The target is the OB-fold domain of a bacterial Gp5/Vgr protein, from a family associated with the spike of the type VI secretion system. The site spans several short strands and their neighbouring loops, and the binder is an antibody Fv, numbered sequentially along VH and VL. All structures here are computer models, and every effect on binding is predicted from them rather than measured.

Target: MIYHGIFRGICIDNLDPQARGRVLVRVPAVFGGDDASWAMPCRALGMPGAAPPSVGEAVWVMFEGGDPSHPVIMGTYPQ

Starting Fv: VH: EVKLQQSGAELVKPGASVKLSCTASGFSDTDRYIHWVKQRPGQGLEWIGRIDTEEGDTKYDPKFQGKATITVDMYSNIAYLRLTSLTSEDTAVYYCGRGAIGLRKFLWGAGTTVTVSS VL: DIELTQSPSSVPVTLGESVSISCRSSTSLLKENRPSKIYWFLQRPGQSPQLLIYYVSLRQSGVSDRFSGSGSGTDFTLRISRVEAGDFGVYYCLQAYKGLGTFGSGTKLEIK

A model of the two together, with the target as the first chain:
Amino acid sequence: MIYHGIFRGICIDNLDPQARGRVLVRVPAVFGGDDASWAMPCRALGMPGAAPPSVGEAVWVMFEGGDPSHPVIMGTYPQ
Amino acid sequence: EVKLQQSGAELVKPGASVKLSCTASGFSDTDRYIHWVKQRPGQGLEWIGRIDTEEGDTKYDPKFQGKATITVDMYSNIAYLRLTSLTSEDTAVYYCGRGAIGLRKFLWGAGTTVTVSS
Amino acid sequence: DIELTQSPSSVPVTLGESVSISCRSSTSLLKENRPSKIYWFLQRPGQSPQLLIYYVSLRQSGVSDRFSGSGSGTDFTLRISRVEAGDFGVYYCLQAYKGLGTFGSGTKLEIK
């Protein structure tokens, strides 16, 4: 299935074991309530890397080409 | 150590029903699933099922279909496990569990002992 | 049809030694860019279970780095280095698949 647009997620771990700056996220609408995926950060051109979201923080997620295997964190949002 | 609050021990007769409770709130960033687990005396852990506290849907291990019913009061966040047609096989400790995402922990109750005796 | 085979059933261990515990799923848990839903718990005598490892290899907050998890597909391992007195008890693996949980049969870690 292809997932276009933006989805709500939650950060459940921000210590990437591969040291690639990834964040482990749950996206219930895509993965269901108990599954998670490592998401790449999105950074503005010319900006230094920002700190990752805190564990428990709400995030906006998109998928590269709509592919659920390639989540990207687009930002945080207030809850 | 933070633990989920569970209702007290139950002594019940064969054929009866019992309803156990678990207060699964009072900490931040809780996971949406509340789980129930059974442990018979001297035996291992058995997963009974879980409820999704946002959607209200449940899933059960096939062994507990028709035996166990999990509900939640979404207003109070108290989860319940109802066991019916009790037999000696239902004598066990019953645990509830829930993730605490902000704490990066999985929290358990202390367990509720159910004893089915004639 | 989910089965989770845990071995050994018990292992005597001397303090300070290392030990490994195995957990095998009847169904491959491999998914692209998603950690398998394999969890490890310790239950000390007379206590509730305690989560040690989630998603195969991630330690719960406060768990010593002496505990490490590994594996993929169908085969998963918990390793305990430099065993201490507080490590004795029964270890359970749990798999979650399509919303259903399945515990392994347990591995008792006991003093030699």
């Amino acid at each position: 299935m292809i997932y276009h647009g933006i989805f709500r997620g939650i950060c459940i771990d921000n210590l990437d074991p591969q040291a690639r700056g990834r964040v482990l996220v749950r996206v219930p609408a895509v993965f269901g309530g108990d599954d998670a995926s490592w998401a790449m950060p999105c950074r503005a051109l010319g900006m230094p890397g920002a700190a990752p979201p805190s564990v428990g923080e709400a995030v906006w997620v998109m998928f590269e080409g709509g592919d659920p295997s390639h989540p990207v964190i687009m930002g945080t949002y207030p809850q | 150590e933070v633990k989920l609050q569970q209702s007290g021990a139950e002594l019940v007769k064969p054929g009866a029903s019992v309803k156990l409770s678990c207060t699964a709130s009072g900490f931040s960033d809780t996971d949406r699933y509340i789980h129930w687990v059974k442990q018979r005396p001297g035996q291992g852990l058995e997963w009974i099922g879980r409820i999704d506290t946002e959607e209200g849907d449940t899933k059960y291990d096939p062994k507990f279909q028709g035996k166990a019913t999990i509900t939640v009061d979404m207003y109070s966040n108290i989860a319940y496990l109802r066991l019916t047609s009790l037999t000696s096989e239902d004598t066990a400790v019953y645990y509830c569990g829930r993730g605490a995402i902000g704490l990066r922990k999985f929290l358990w109750g202390a367990g509720t002992t159910v004893t089915v005796s004639s | 049809d989910i089965e989770l085979t845990q071995s050994p059933s018990s292992v005597p261990v001397t303090l300070g030694e290392s030990v490994s515990i195995s957990c095998r799923s009847s169904t491959s848990l491999l998914k692209e860019n998603r950690p398998s839903k394999i969890y490890w718990f310790l239950q000390r005598p007379g206590q509730s279970p305690q989560l040690l490892i989630y998603y195969v290899s991630l330690r719960q907050s406060g768990v010593s780095d002496r505990f490490s998890g590994s594996g993929s597909g169908t085969d998963f391992t918990l390793r305990i280095s430099r065993v201490e007195a507080g490590d004795f008890g029964v270890y359970y693996c749990l798999q979650a698949y399509k919303g259903l949980g399945t515990f392994g049969s347990g591995t008792k870690l006991e003093i030699k």

Each design edits the best one so far, called the parent.

What happens to binding when CDR-H1 carries VH D29I? It probably deteriorates. The aspartate only grazes target G56, and with isoleucine the model finds no reliable pose. So faint a contact doesn't explain the loss, and D29 stays.

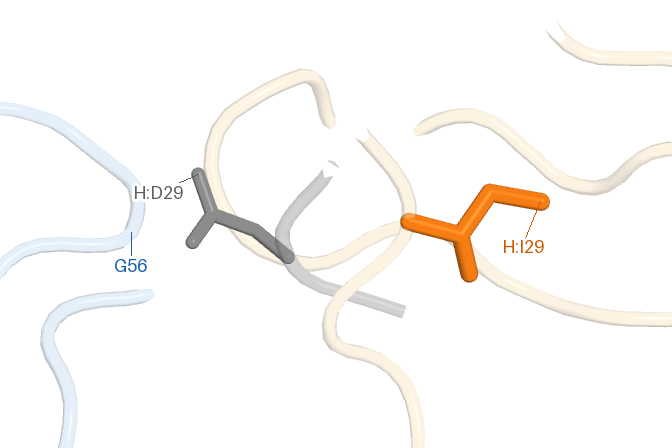
VH D29I near target G56, with the variant laid onto the parent's pose, the old side chain gray, the new one orange and the target blue. Throughout, dashed lines are the polar contacts of just the one model drawn; only those that persist from model to model count as bonds in the text.

Does combining VH G102K in CDR-H3 with VL K31R and K37R in CDR-L1 damage binding? It doesn't; predicted binding improves. VH K102 brushes target V55 and G56, where glycine brushed only V55. VL R31 keeps the lysine's salt bridge to target D35, while VL R37 bridges both target D34 and D35, where lysine bridged only D34. Elsewhere, VH D31 loses its salt bridge to target R26. Arginine's broad charged tip may suit the paired aspartates, but no edit can be credited alone. All three carry forward.

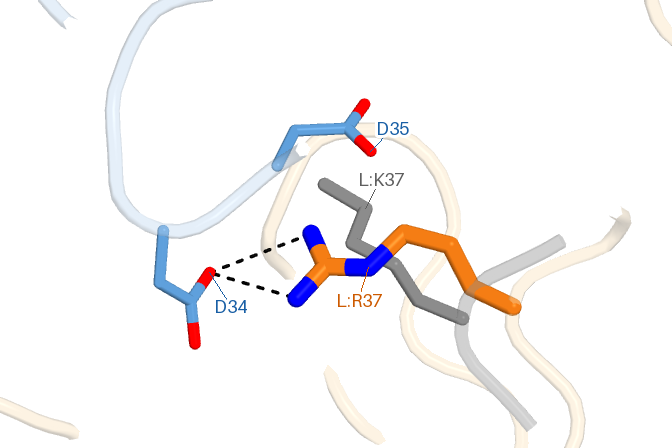
VL K37R with target D34 and D35.

Is the framework edit VL Y54I a help, a hindrance, or neither? A hindrance, by prediction. Tyrosine hydrogen-bonds to target D13, whereas isoleucine, shorter and without a hydroxyl, makes no lasting contact. That bond is probably worth having, and the parent stands.

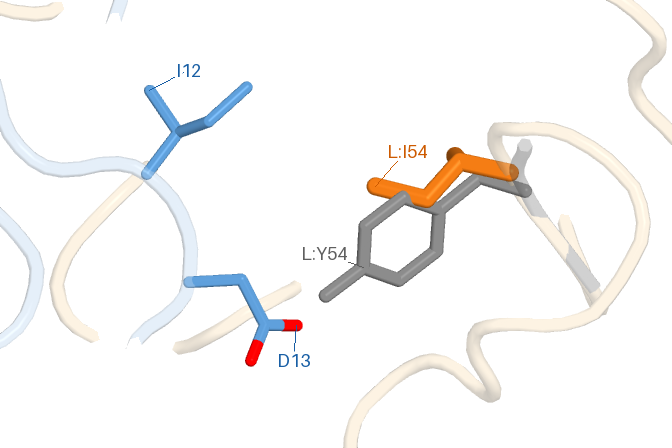
VL Y54I with target I12 and D13.

Is VL P35R, in CDR-L1, likely to make the binder stickier? No, likely much less sticky. Proline rests against target W38, and the arginine variant has no dependable pose. The compact ring may both fit this spot and brace the loop, so it stays.

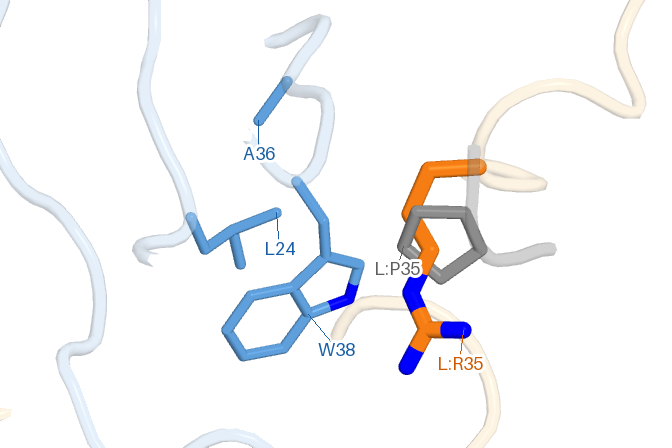
VL P35R with target L24, A36 and W38.

Does the VL R37G variant show enhanced affinity over the parent? No, predicted affinity is diminished. Glycine gives up the salt bridges to target D34 and D35 and makes no steady contact of its own. This suggests that CDR-L1 benefits from a long, positive side chain here, and R37 remains.

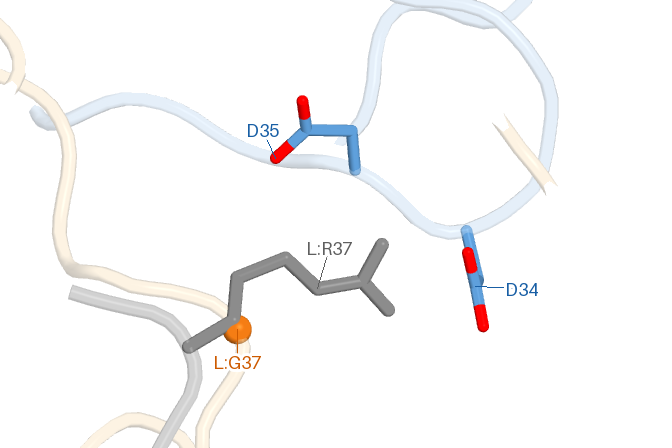
VL R37G with target D34 and D35.

What happens to binding with VH R104Y in CDR-H3? It probably deteriorates. Arginine lies against target V55, while tyrosine packs against target I10, I12 and G56 and hydrogen-bonds to the G56 backbone. But the pose shifts, costing VH T30 its contact with target I10 and VH Y33 its hold on target G33. The local gains may not cover those losses, and the edit is dropped.

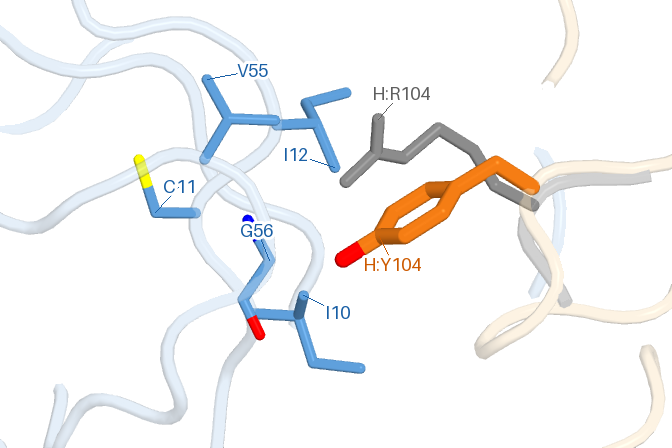
VH R104Y with target I10, C11, I12, V55 and G56, the parent laid onto the new pose.

Does VL R34Y, in CDR-L1, damage binding? It does; predicted binding suffers badly. Arginine forms a salt bridge with target D35 and touches S37. Tyrosine trades that bridge for packing on target F31, A36, S37 and S69 and a hydrogen bond to the P68 backbone. Meanwhile, VL E32 and L58 lose contact with target S69 and P17, respectively. The stiff ring may unsettle its neighbours, and the parent is kept.

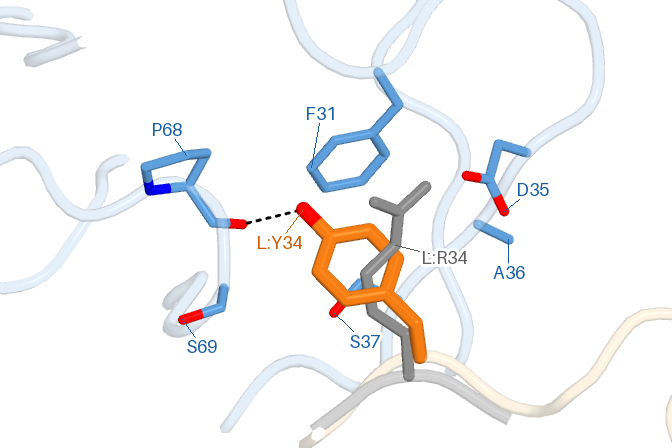
VL R34Y with target F31, D35, A36, S37, P68 and S69.

What is the verdict on VH G99W in CDR-H3: help, hindrance, or neither? A predicted help. Glycine has no steady contact, and tryptophan only just reaches target R26, but nearby VH I101 now packs against target I10 and R26. The benefit may be indirect, with the large ring settling the loop against the target. This design becomes the parent.

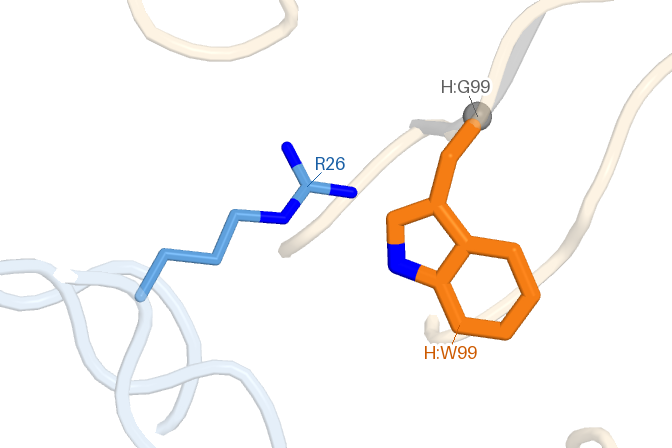
VH G99W with target R26.

Are VH T30S (CDR-H1), VL R31S (CDR-L1) and VL Y55F (CDR-L2) together likely to make the binder stickier? No, likely far less sticky. VH S30 only skims target I10, which threonine packed against. VL S31 loses the salt bridge to target D35. VL F55 still sits on target L24 and A36 but, lacking a hydroxyl, drops the hydrogen bonds to target D35 and the A36 backbone. Any of these losses could matter, and none of the edits is kept.

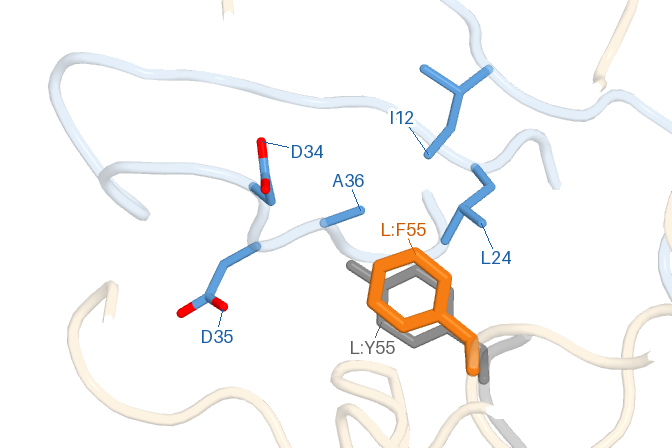
VL Y55F with target I12, L24, D34, D35 and A36.

Does VL E32D, in CDR-L1, enhance affinity over the parent? No, computed affinity is greatly diminished. Both side chains touch target S69 and sit near the like charge of target D67, and aspartate even adds hydrogen bonds to S69. The contacts don't account for this result. Glutamate stays.

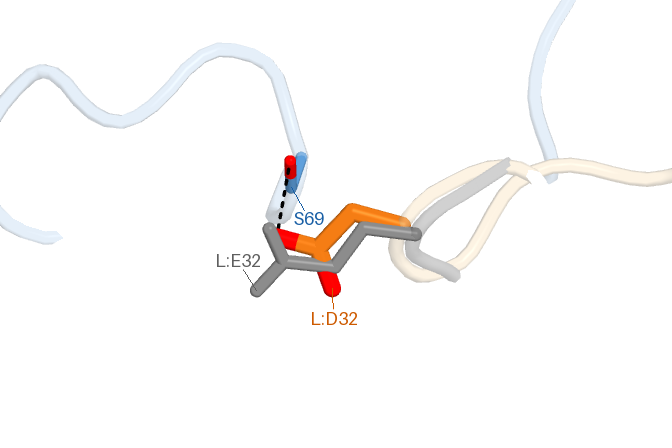
VL E32D with target S69.

What happens to binding when CDR-H3 carries VH I101R? It probably deteriorates sharply. Isoleucine nestles against target I10, I12 and R26, while arginine leaves the model without a convincing pose. A positive charge plausibly fits poorly between greasy side chains and another arginine, so I101 is retained.

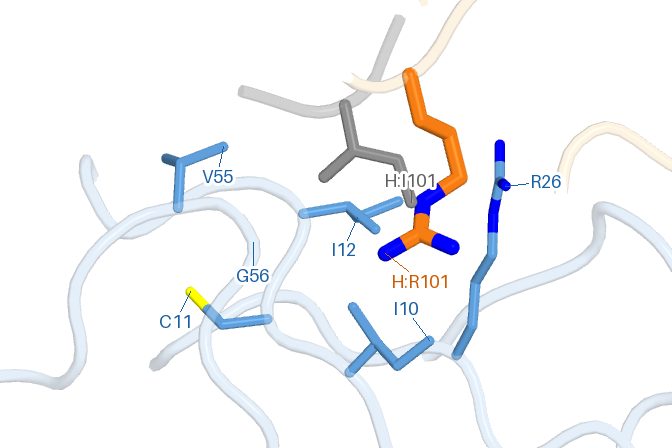
VH I101R with target I10, C11, I12, R26, V55 and G56.

Do VH R32S and Y33M in CDR-H1, together with VL Y55D in CDR-L2, damage binding? They do; predicted binding suffers severely. In the parent, VH R32 lies against target P28, VH Y33 covers target G33 and D34 and bonds to the G33 backbone, and VL Y55 grips target L24, D35 and A36. The variant has no trustworthy pose. Losing both rings and adding an acid near target D35 could each hurt, but the blame can't be divided. The parent stands.

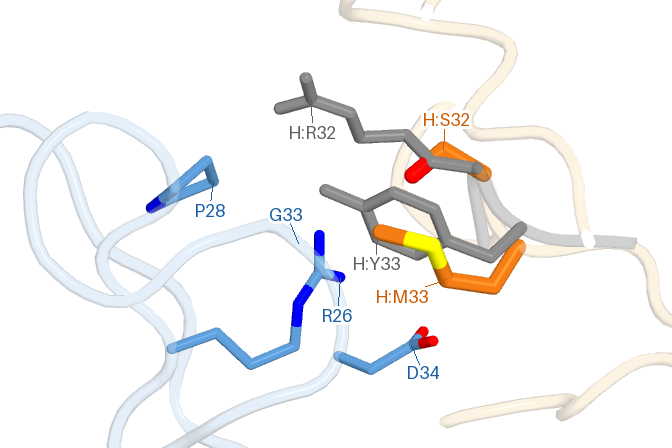
VH Y33M and R32S with target R26, P28, G33 and D34.

Is VL A96K, in CDR-L3, a help, a hindrance, or neither? A help, the model predicts. Alanine makes no sustained contact, but lysine is long enough to form a salt bridge with target D34. VH D31 also gains a hydrogen bond from its backbone to target R26. Another positive partner for the acidic loop is the likely benefit, and the edit joins the parent.

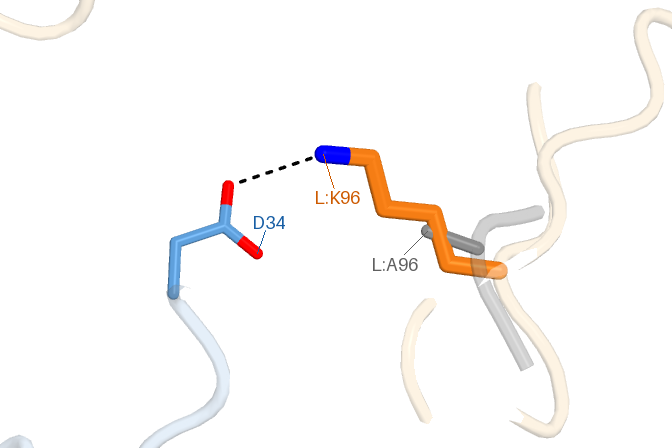
VL A96K with target D34.

Is VL R34V, in CDR-L1, likely to make the binder stickier? No, binding is likely unchanged. Valine gives up arginine's contacts with target F31, D35, A36 and S37, and VL R31 loses its bridge to target D35. However, VL R37 gains hydrogen bonds to target S37 and the A36 backbone, which may compensate. Since valine is tolerated, tyrosine's trouble here may have been its shape more than the missing charge. The parent keeps R34.

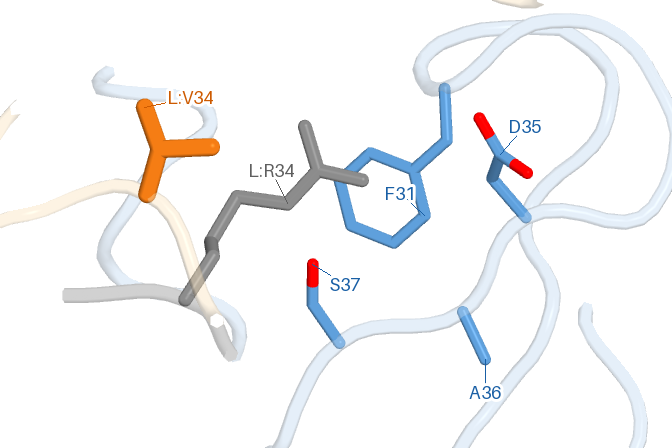
VL R34V with target F31, D35, A36 and S37.

Does VL Y97L, in CDR-L3, show enhanced affinity over the parent? No, the predicted affinity is comparable. Neither side chain holds a contact with the target, which probably explains the indifference. Y97 stays.

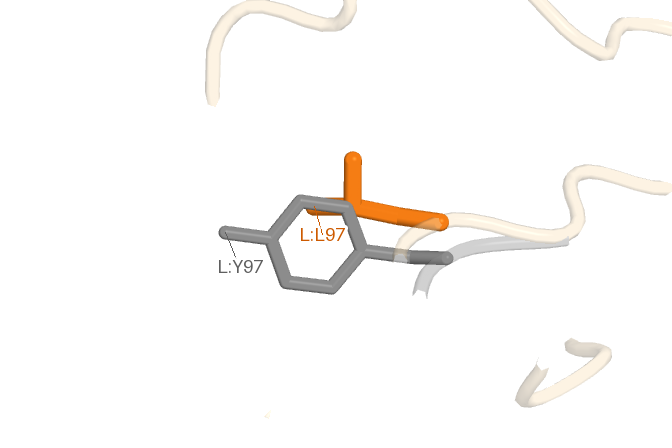
VL Y97L, with no target residue close enough to be drawn.

The best design overall carries VH G99W and G102K with VL K31R, K37R and A96K. Its modelled interface is confident, and it is predicted to bind far better than the starting Fv.

Final Fv: VH: EVKLQQSGAELVKPGASVKLSCTASGFSDTDRYIHWVKQRPGQGLEWIGRIDTEEGDTKYDPKFQGKATITVDMYSNIAYLRLTSLTSEDTAVYYCGRWAIKLRKFLWGAGTTVTVSS VL: DIELTQSPSSVPVTLGESVSISCRSSTSLLRENRPSRIYWFLQRPGQSPQLLIYYVSLRQSGVSDRFSGSGSGTDFTLRISRVEAGDFGVYYCLQKYKGLGTFGSGTKLEIK

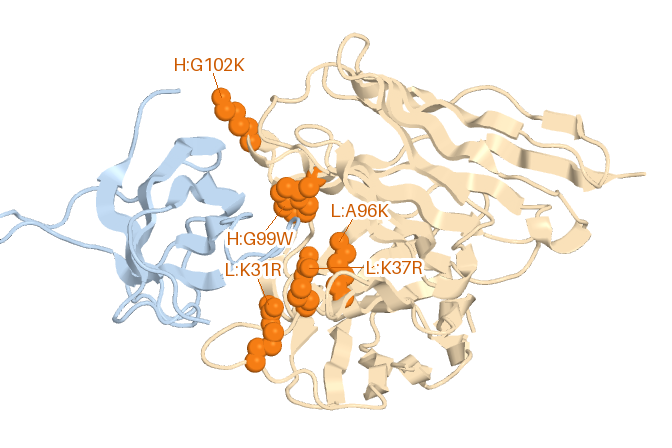
The final complex, with the target pale blue, the binder pale orange and side chains that differ from the start as orange spheres.

So what does this target want? The predictions favor long, positive side chains around target D34 and D35, especially VL R37 and K96, with VL R31 alongside. They favor hydrophobic VH I101 against target I10 and I12, with bulky VH W99 nearby, and compact VL P35 against target W38. Tyrosines supply hydrogen bonds: VL Y54 to target D13, VL Y55 to target D35 and A36, and VH Y33 to target G33, though the latter two were only edited in combinations.

VL 97 tolerates leucine, and VL 34 tolerates valine. The predictions argue against a charge at VH 101, arginine at VL 35, tyrosine at VL 34 or VH 104, and the edits VH D29I and VL E32D. Extra contacts alone do not guarantee better predicted binding, particularly when they come at the expense of existing ones.